Mutating an antibody Fv against the bacterial endoribonuclease YbeY

Target sequence: MSAKTGLTLTVQYAVNKSGLPGRQLFVKWAQVALQKPAEVTIRLVDQQEGEILNRQFRGKQTATNVLTFVYENGSSIRGDIALCVPIIYTESVQQQKNLKAHYAHLTVHGLLHLQGYDHLNDVEAVAMEALEIDILARLGFNNPYDVV

Starting Fv: VH: DVQLQESGPSLVKPSQTLSLTCSVTGDSIEDEGWSWIRKFPGNRLEYMGFVLTEPGAHYNPSLKSRISITRDTSKNQYYLDLNSVTTEDTATYYCANYQRDYWGQGTLVTVSA VL: DIVLTQSPATLSVTPGNSVSLSCRASQSVVIILHWYQQKSHESPRLLIKYANQLDSGIPSRFSGSGSGTDFTLSINSVETEDFGMYFCQQTFQKPLTFGGGTKLEIK

Predicted complex (target, then binder):
């Protein structure tokens, strides 16, 4: 039996998966972060693919850490998340964050976006961040927004 | 299934330290947050604090520096120490995971001279 | 601190009837509010998480609604095993706080 939320999760490693979170971790994180049934693909990409995706779908010249693509958000969720591996690694080093915790945060962040949460203003940002903090605490992770 | 069991003294004198143990079976404490909650006479619940997988614990400010929550993953246990107790600390003490979908049975601790 | 005010303090109901329990927050907690049941001599049991998500194994006669500051727990066709205390809790902001509870009792 899959998760309590009716999750179908595909994890695609378009990079060497050594040192990256395994599928079981992504399933655990998604089960906690999703509030309704979902079909999600998480794709771990290199710098070049991340740049292509961000340019093609967001009009940006550089890669970003996480991209989300919502295809359906009704009684169930259907969407994709792209995680740019080199950027996430660089961020964890620069911010002195545990790499696993940083992946968990960005995965939860992307999953909340698939569900329609956003941070377009200060009120929305406070609400979305509070939800991220609570979900990550359920997973055993510290607040990702605390200053180190 | 995950089970939590509180253990420790049922009677503590004022000014002493209240020390409780939560024993967890059926899962490892390494991958979740773990909390202590107490219920006062009159049915008021207070969230005392929690400990996560990374270093550090998070405490209710009302307990200030009196509280310490620690864990020992080799024993699959976590602990509550509450210093300098008074009769107002008389309560039923529960351990629970952070999500609070697993609770211990609770242990009544009376603080009395 | 975010104060959660539950009303009514006591609710008397005949089994088979439906009831609604209120939880009001002193400031918005978005949907980060949870409901617990505690029967006499038992530990609390999680019923509803994030305002409206029924926890695994909880009967479908329980439901939750609301967002922001006003939340409701509904029990459709109360059964004799439902009598006891009901608490709401927010985990939006530290310190985490509980409401004062509603006692559901037989009429």
């Amino acid at each position: 039996m899959s998760a309590k939320t009716g999750l179908t999760l595909t994890v695609q490693y378009a990079v060497n998966k050594s040192g990256l979170p395994g599928r079981q971790l992504f399933v655990k994180w998604a089960q906690v972060a999703l509030q309704k049934p979902a079909e999600v693909t998480i794709r771990l990409v290199d710098q070049q693919e991340g740049e292509i995706l961000n340019r093609q779908f967001r009009g940006k010249q550089t890669a970003t850490n996480v991209l989300t693509f919502v295809y359906e958000n009704g009684s169930s969720i259907r969407g994709d998340i792209a995680l740019c591996v080199p950027i996430i690694y660089t961020e964890s080093v620069q911010q002195q964050k545990n790499l696993k915790a940083h992946y968990a945060h960005l995965t939860v962040h992307g999953l909340l976006h698939l569900q329609g949460y956003d941070h377009l203003n200060d009120v929305e940002a406070v609400a979305m961040e509070a939800l991220e903090i609570d979900i990550l605490a359920r997973l055993g992770f510290n607040n990702p927004y605390d200053v180190v | 299934d995950v089970q939590l069991q509180e253990s420790g003294p049922s009677l503590v004198k004022p000014s002493q330290t209240l020390s409780l143990t939560c024993s967890v079976t059926g899962d490892s404490i390494e991958d979740e947050g773990w909390s202590w909650i107490r219920k006062f006479p009159g049915n008021r619940l207070e969230y005392m604090g929690f400990v996560l997988t990374e270093p550090g614990a998070h405490y209710n400010p009302s307990l200030k520096s009196r509280i310490s929550i620690t864990r020992d993953t080799s024993k699959n246990q976590y602990y509550l120490d509450l210093n300098s107790v008074t009769t107002e600390d008389t309560a039923t003490y529960y351990c629970a995971n952070y999500q609070r979908d697993y609770w211990g049975q609770g242990t009544l601790v009376t603080v009395s001279a | 601190d975010i104060v959660l005010t539950q009303s009514p303090a006591t609710l008397s109901v005949t089994p088979g009837n439906s009831v609604s329990l209120s939880c009001r927050a002193s400031q918005s907690v978005v949907i980060i509010l949870h409901w617990y049941q505690q029967k006499s001599h038992e530990s609390p049991r999680l019923l509803i998480k994030y305002a409206n998500q029924l926890d695994s194994g909880i009967p479908s006669r329980f439901s939750g609604s609301g967002s922001g500051t006003d939340f409701t727990l509904s029990i459709n066709s109360v059964e004799t095993e439902d009598f006891g205390m009901y608490f709401c809790q927010q985990t939006f902001q530290k310190p985490l706080t509980f409401g004062g509870g509603t006692k559901l009792e037989i009429k």

The site centred on a YbeY helix bearing Ala130, Leu131, Asp134, Ala137 and Arg138, and the following loop with Gly140 and Asn142. The light chain (LC) covered the earlier helical turns, and the heavy chain (HC) the later turns and loop. Binder residues are labelled HC or LC, unlabelled residues are the target's, and numbering is sequential along each chain. All structures and binding effects were computed, not measured.

1. Computationally, the binder carrying LC p.Thr91Tyr bound unfavorably compared with the parent sequence, the best design at that point. LC Thr91 had hydrogen-bonded to Asp134. The mutant could not be placed reliably, so crowding by the larger ring was only a possible cause.

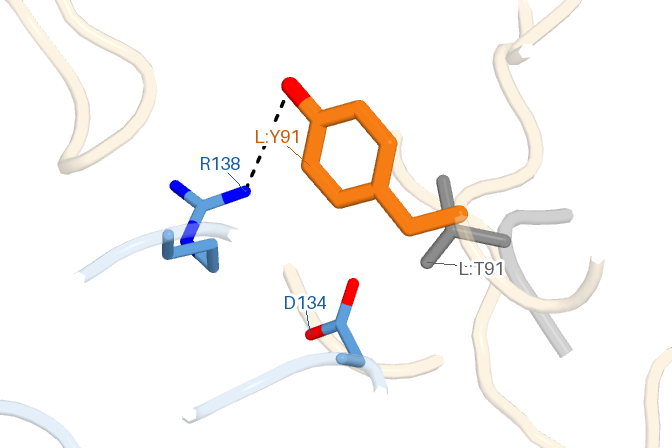
LC p.Thr91Tyr beside Asp134 and Arg138, with the old side chain gray, the new one orange and target residues blue. These views use one predicted model apiece and draw its polar contacts as dashes; the discussion ignores those that don't recur across predictions.

2. With LC p.Val30Met/p.Tyr50Asp, the binder was expected to bind less tightly. LC Val30 had rested on Ala127, while LC Tyr50 had covered Leu131 and hydrogen-bonded to Asp134 and Arg138. No dependable complex emerged. Trading the ring for an acid near Asp134 may have hurt, but the mutations were not separated.

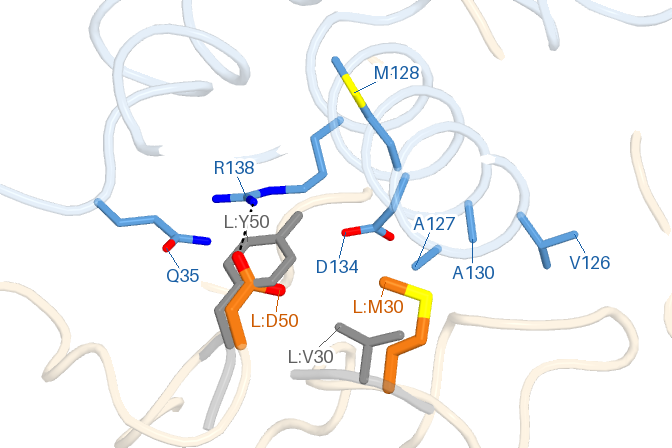
LC p.Val30Met/p.Tyr50Asp with Ala127, Asp134 and Arg138.

3. With HC p.Pro55Ala/LC p.His34Phe, the modelled association seemed to deteriorate. HC Pro55 had only grazed Asn142, as LC His34 had Asp134. These marginal contacts did not explain the loss, and the mutant's geometry was uncertain.

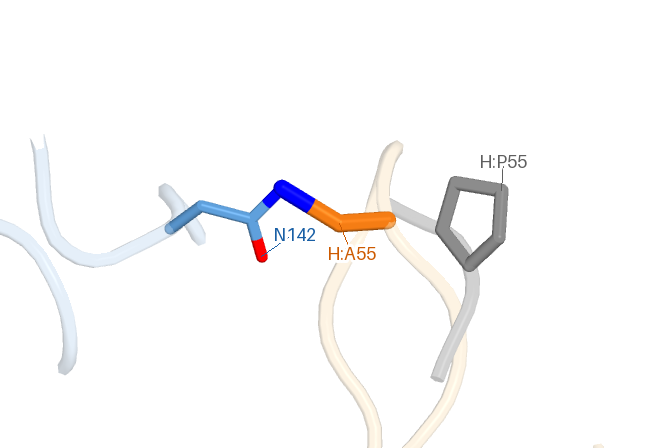
HC p.Pro55Ala beside Asn142.

4. Predicted consequence of LC p.Gln53Met: preserved binding. The glutamine had lain against Gln35, whereas methionine just brushed Leu34 and Gln35, suggesting that this packing contributed little. The starting Fv remained the parent sequence.

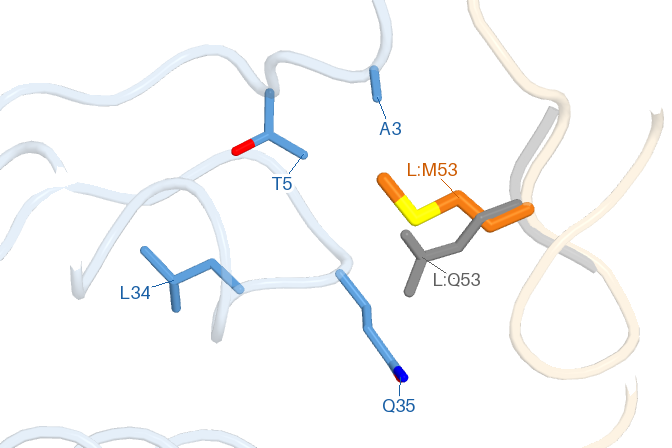
LC p.Gln53Met near Leu34 and Gln35.

5. Of the parent sequence and the HC p.Gln99Gly mutant, the better predicted binder was the mutant, by far. The glutamine had pressed against Arg138, which glycine scarcely reached. HC Glu54 gained a hydrogen bond to the Asn142 backbone and LC Ile31 settled on Leu131, while hydrogen bonds from the HC Asp31 backbone to Lys28 and the HC Thr53 side chain to Gly140 disappeared. Removing bulk beside Arg138 may have let the Fv seat better. The mutation was kept.

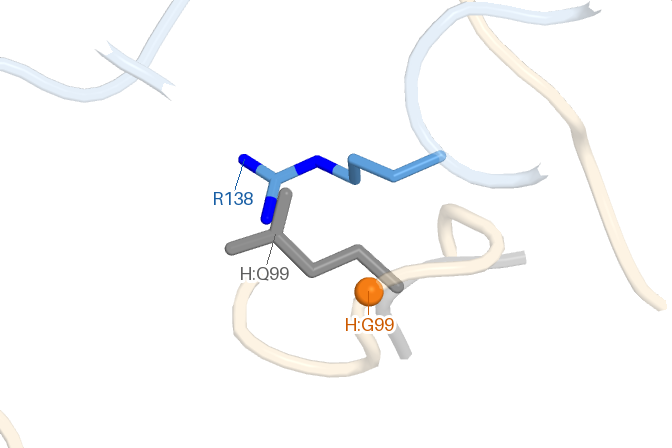
HC p.Gln99Gly beside Arg138.

6. Flag on HC p.Gly33Asn: predicted affinity loss. The glycine had made backbone-to-backbone hydrogen bonds with Ala137 and Arg138; asparagine bonded only to the Ala137 backbone. HC Leu52 left Ala137, and HC Thr53 and HC Glu54 lost bonds to the Gly140 and Asn142 backbones, respectively. The binder loop, as it stood, apparently accommodated the side chain poorly. The mutant was set aside.

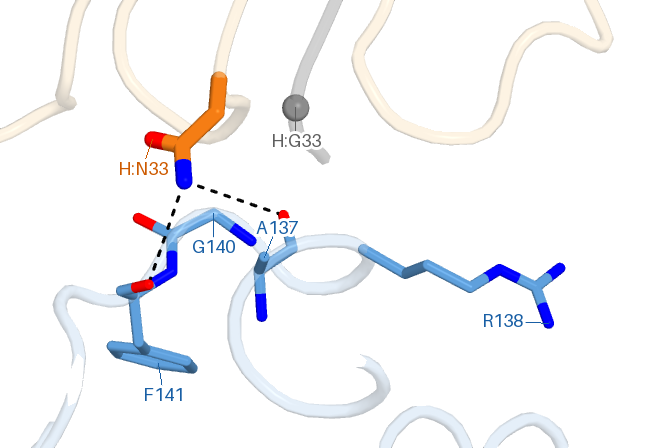
HC p.Gly33Asn with Ala137, Arg138 and Gly140.

7. Computationally, the binder carrying HC p.Glu32Gly/p.Gly33Asn bound favorably compared with the parent sequence. HC Glu32 had merely skimmed Ala137 through Gly140, and its replacement was similarly peripheral. HC Asn33 bonded to the Ala137 backbone and leaned on Arg138. LC Gln53 gained a hydrogen bond to Gln35, although HC Asp31, HC Leu52 and HC Tyr98 lost packing with Lys28, Ala137 and Asp134, respectively. Since the asparagine alone had been unfavorable, the neighbouring glycine plausibly supplied the flexibility to fit it. Both mutations were carried forward.

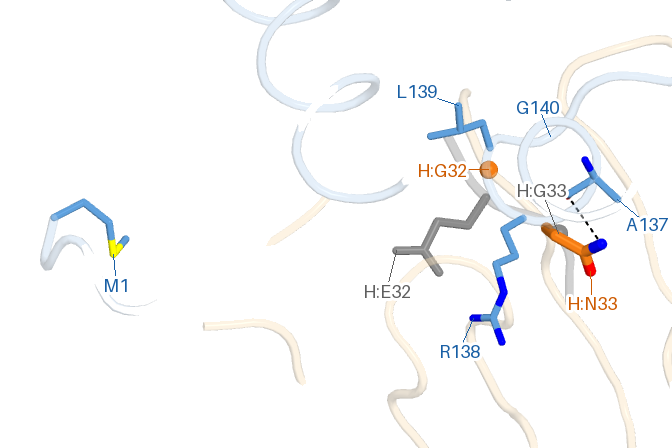
HC p.Glu32Gly/p.Gly33Asn with Ala137, Arg138, Leu139 and Gly140.

8. With HC p.Tyr98Glu, the binder was expected to bind less tightly. Its backbone still hydrogen-bonded to Arg138, but the ring's packing against Ala137 and Arg138 was gone. A carboxylate near Asp134 may also have been repelled. The tyrosine stayed.

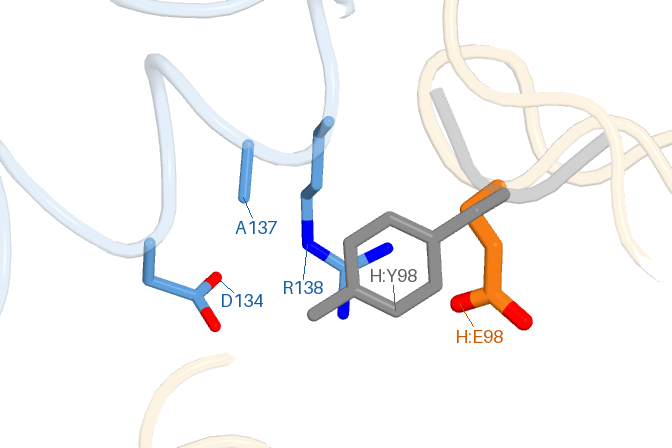
HC p.Tyr98Glu with Asp134, Ala137 and Arg138.

9. With LC p.Tyr50Arg, the modelled association seemed to deteriorate sharply. Arginine kept contact with Leu131 and replaced the tyrosine's packing and hydrogen bond at Asp134 with a salt bridge, but brought positive charge close to Arg138. LC His34 gained a hydrogen bond to Arg138, and LC Gln53 lost its bond to Gln35. Repulsion and loss of the ring probably outweighed the salt bridge.

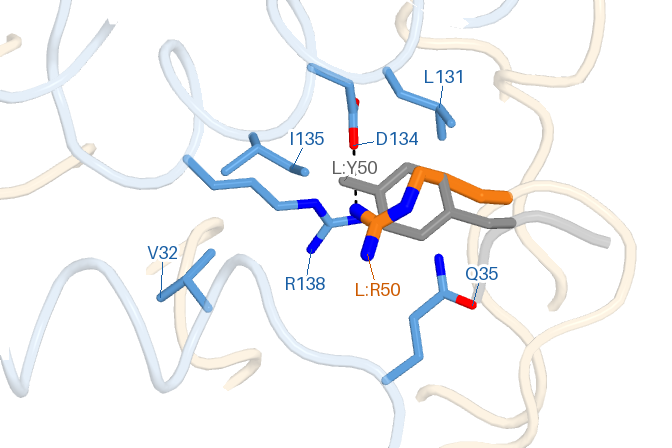
LC p.Tyr50Arg with Gln35, Leu131, Asp134 and Arg138.

10. Predicted consequence of HC p.Leu52Tyr/LC p.Ile32Asp: greatly weakened binding. HC Leu52 had lain against Gly140 and Asn142, and LC Ile32 against Ala130, Leu131 and Asp134. The mutant had no reliable binding mode. Either an acid on that largely nonpolar patch or extra bulk at the target loop could have been responsible.

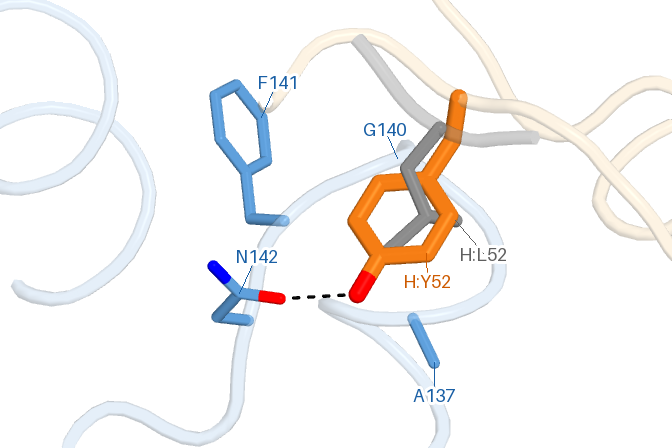
HC p.Leu52Tyr with Ala137, Gly140 and Asn142.

11. Of the parent sequence and the HC p.Thr53Asn/p.Arg100Asn mutant, neither was predicted to be the better binder. HC Thr53's packing and backbone bond with Gly140 gave way to a glancing contact, and HC position 100 lost its faint touch on Gln31. HC Leu52 and HC Glu54 stopped packing against Asn142. The contacts did not show why these losses were tolerated. The parent sequence was retained.

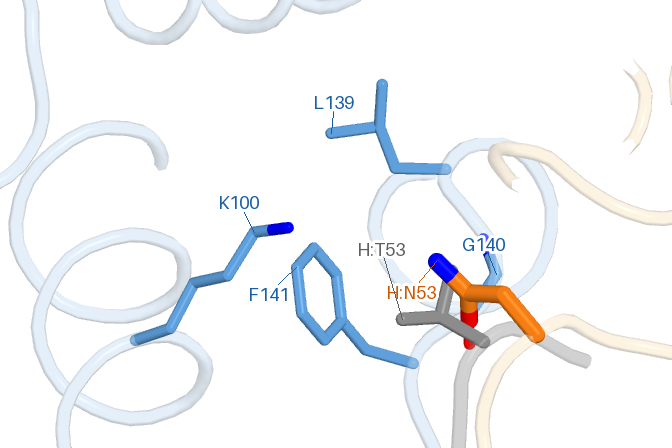
HC p.Thr53Asn near Leu139, Gly140 and Phe141.

12. Flag on HC p.Asn33Leu/LC p.Thr91Val: large predicted affinity loss. The original side chains had hydrogen-bonded to the Ala137 backbone and Asp134, respectively. Neither nonpolar replacement could do so, a likely cause, though the mutant's placement was uncertain and each mutation's share unknown.

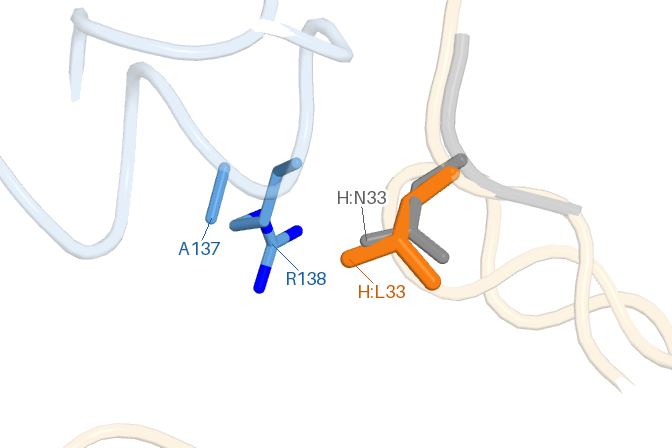
HC p.Asn33Leu beside Ala137 and Arg138.

13. Computationally, the binder carrying HC p.Asp31Trp/LC p.Ile32Met bound very unfavorably compared with the parent sequence. HC Asp31's salt bridge with Lys100 became simple packing. LC Met32 kept Ala130 and Leu131 but lost Asp134, and LC Ile31 came off Leu131. The missing charge pair, a poorer fit on the helix, or both may have accounted for this.

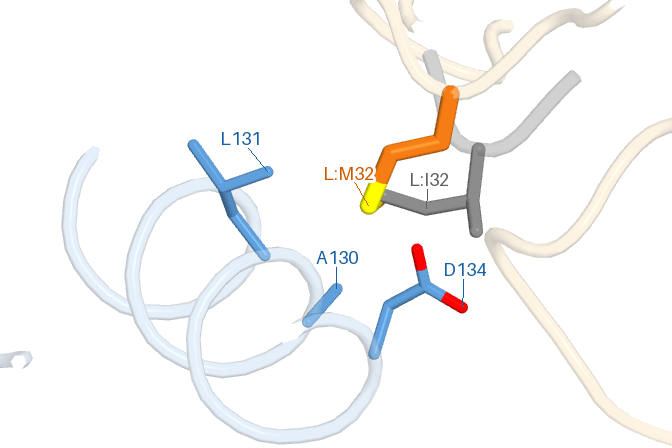
LC p.Ile32Met with Ala130, Leu131 and Asp134.

14. With LC p.Ile31Tyr/p.Gln53Asn, the binder was expected to bind less tightly. LC Tyr31 retained Leu131 and also reached Tyr117 and Ala127, while LC Tyr50 gained contact with Gln35. The shorter LC Asn53 still touched Gln35 but no longer hydrogen-bonded to it. Wider contact apparently failed to offset that loss or some cost of fitting the ring.

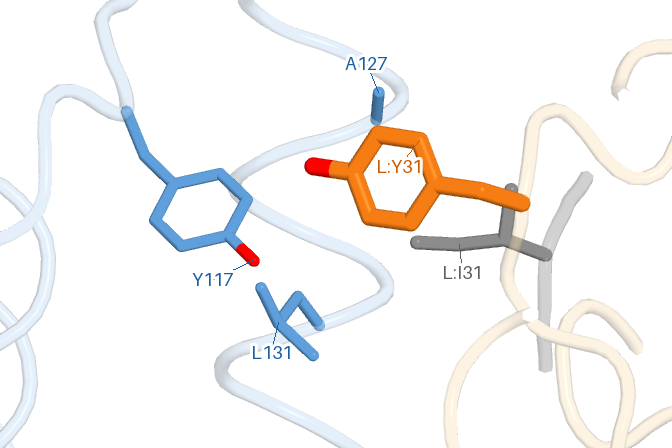
LC p.Ile31Tyr with Tyr117, Ala127 and Leu131.

15. With HC p.Thr53Asn/p.Tyr98Arg, the modelled association seemed to improve. HC Asn53 kept the threonine's contacts with Gly140 and added a side-chain hydrogen bond to that residue's backbone. HC Arg98 gave up the tyrosine's Ala137 packing and backbone bond to Arg138, but formed a salt bridge with Asp134 and still lay against Arg138 despite their like charges. LC Tyr50 gained Ile135, while HC Leu52 and HC Glu54 lost contacts with Asn142. The salt bridge was a plausible contributor, since mutant 11 had carried the same asparagine without benefit, but neither mutation was tested alone. Both were kept.

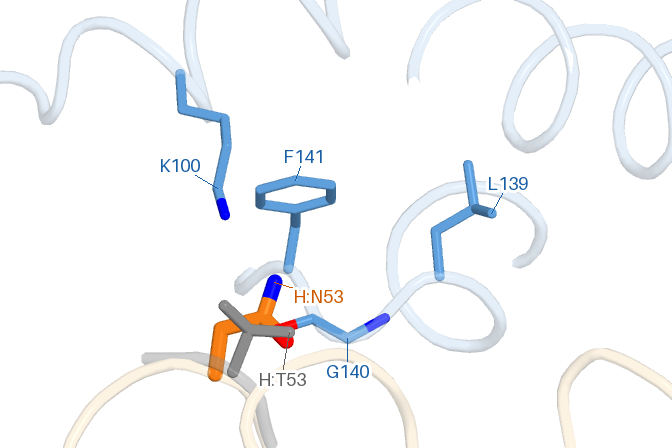
HC p.Thr53Asn with Lys100, Leu139, Gly140 and Phe141.

16. Predicted consequence of HC p.Asp27Tyr/p.Gly32Asn: much weaker binding. HC Asp27 had only brushed Lys28, and HC Gly32 had grazed Leu139 and Gly140. With no trustworthy mutant structure, the contacts offered no explanation, although the result was consistent with HC Asn33 needing a flexible neighbour.

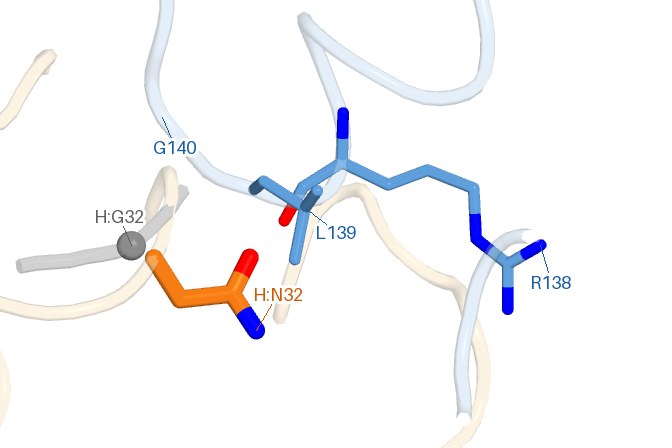
HC p.Gly32Asn near Arg138, Leu139 and Gly140.

17. Of the parent sequence and the HC p.Arg100Ser/LC p.Ser56Met mutant, neither was the better predicted binder. HC position 100 made no lasting contact before or after. LC Met56 stayed against Lys4 but lacked the serine's hydrogen bond to its backbone, which appeared dispensable. The parent sequence stood.

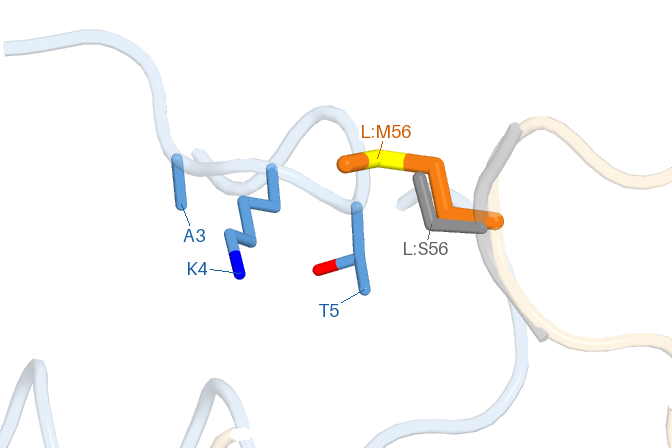
LC p.Ser56Met with Ala3, Lys4 and Thr5.

The best design was mutant 15, which had accumulated HC p.Glu32Gly/p.Gly33Asn/p.Thr53Asn/p.Tyr98Arg/p.Gln99Gly with an unchanged LC. It was predicted to bind far better than the starting Fv, with a confidently modelled interface.

Final Fv: VH: DVQLQESGPSLVKPSQTLSLTCSVTGDSIEDGNWSWIRKFPGNRLEYMGFVLNEPGAHYNPSLKSRISITRDTSKNQYYLDLNSVTTEDTATYYCANRGRDYWGQGTLVTVSA VL: DIVLTQSPATLSVTPGNSVSLSCRASQSVVIILHWYQQKSHESPRLLIKYANQLDSGIPSRFSGSGSGTDFTLSINSVETEDFGMYFCQQTFQKPLTFGGGTKLEIK

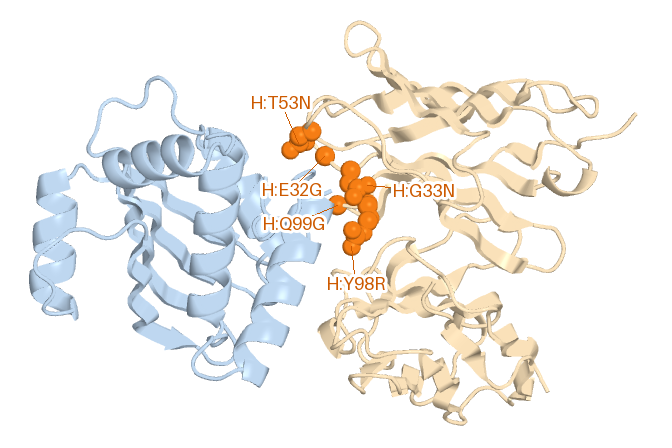
The final complex, with YbeY pale blue, the binder pale orange and side chains that differ from the start as orange spheres.

Overall, the predictions favored nonpolar cover of Ala127, Ala130 and Leu131 by LC Val30, LC Ile31, LC Ile32 and LC Phe92, with Asp134 engaged by the hydroxyls of LC Tyr50 and LC Thr91 and the charge of HC Arg98. They favored glycine at HC 99 beside Arg138, and small amides bonding to the exposed backbone of Ala137 and Gly140: HC Asn33, when paired with HC Gly32, and HC Asn53. At the edges, the favored design paired HC Asp31 with Lys100 and LC Gln53 with Gln35, though the latter tolerated methionine. The predictions argued against glutamate at HC 98, arginine at LC 50 and tyrosine at LC 91. Less certainly, because the evidence came from double mutants, they disfavored other acids near Asp134 and nonpolar replacements for HC Asn33 and LC Thr91.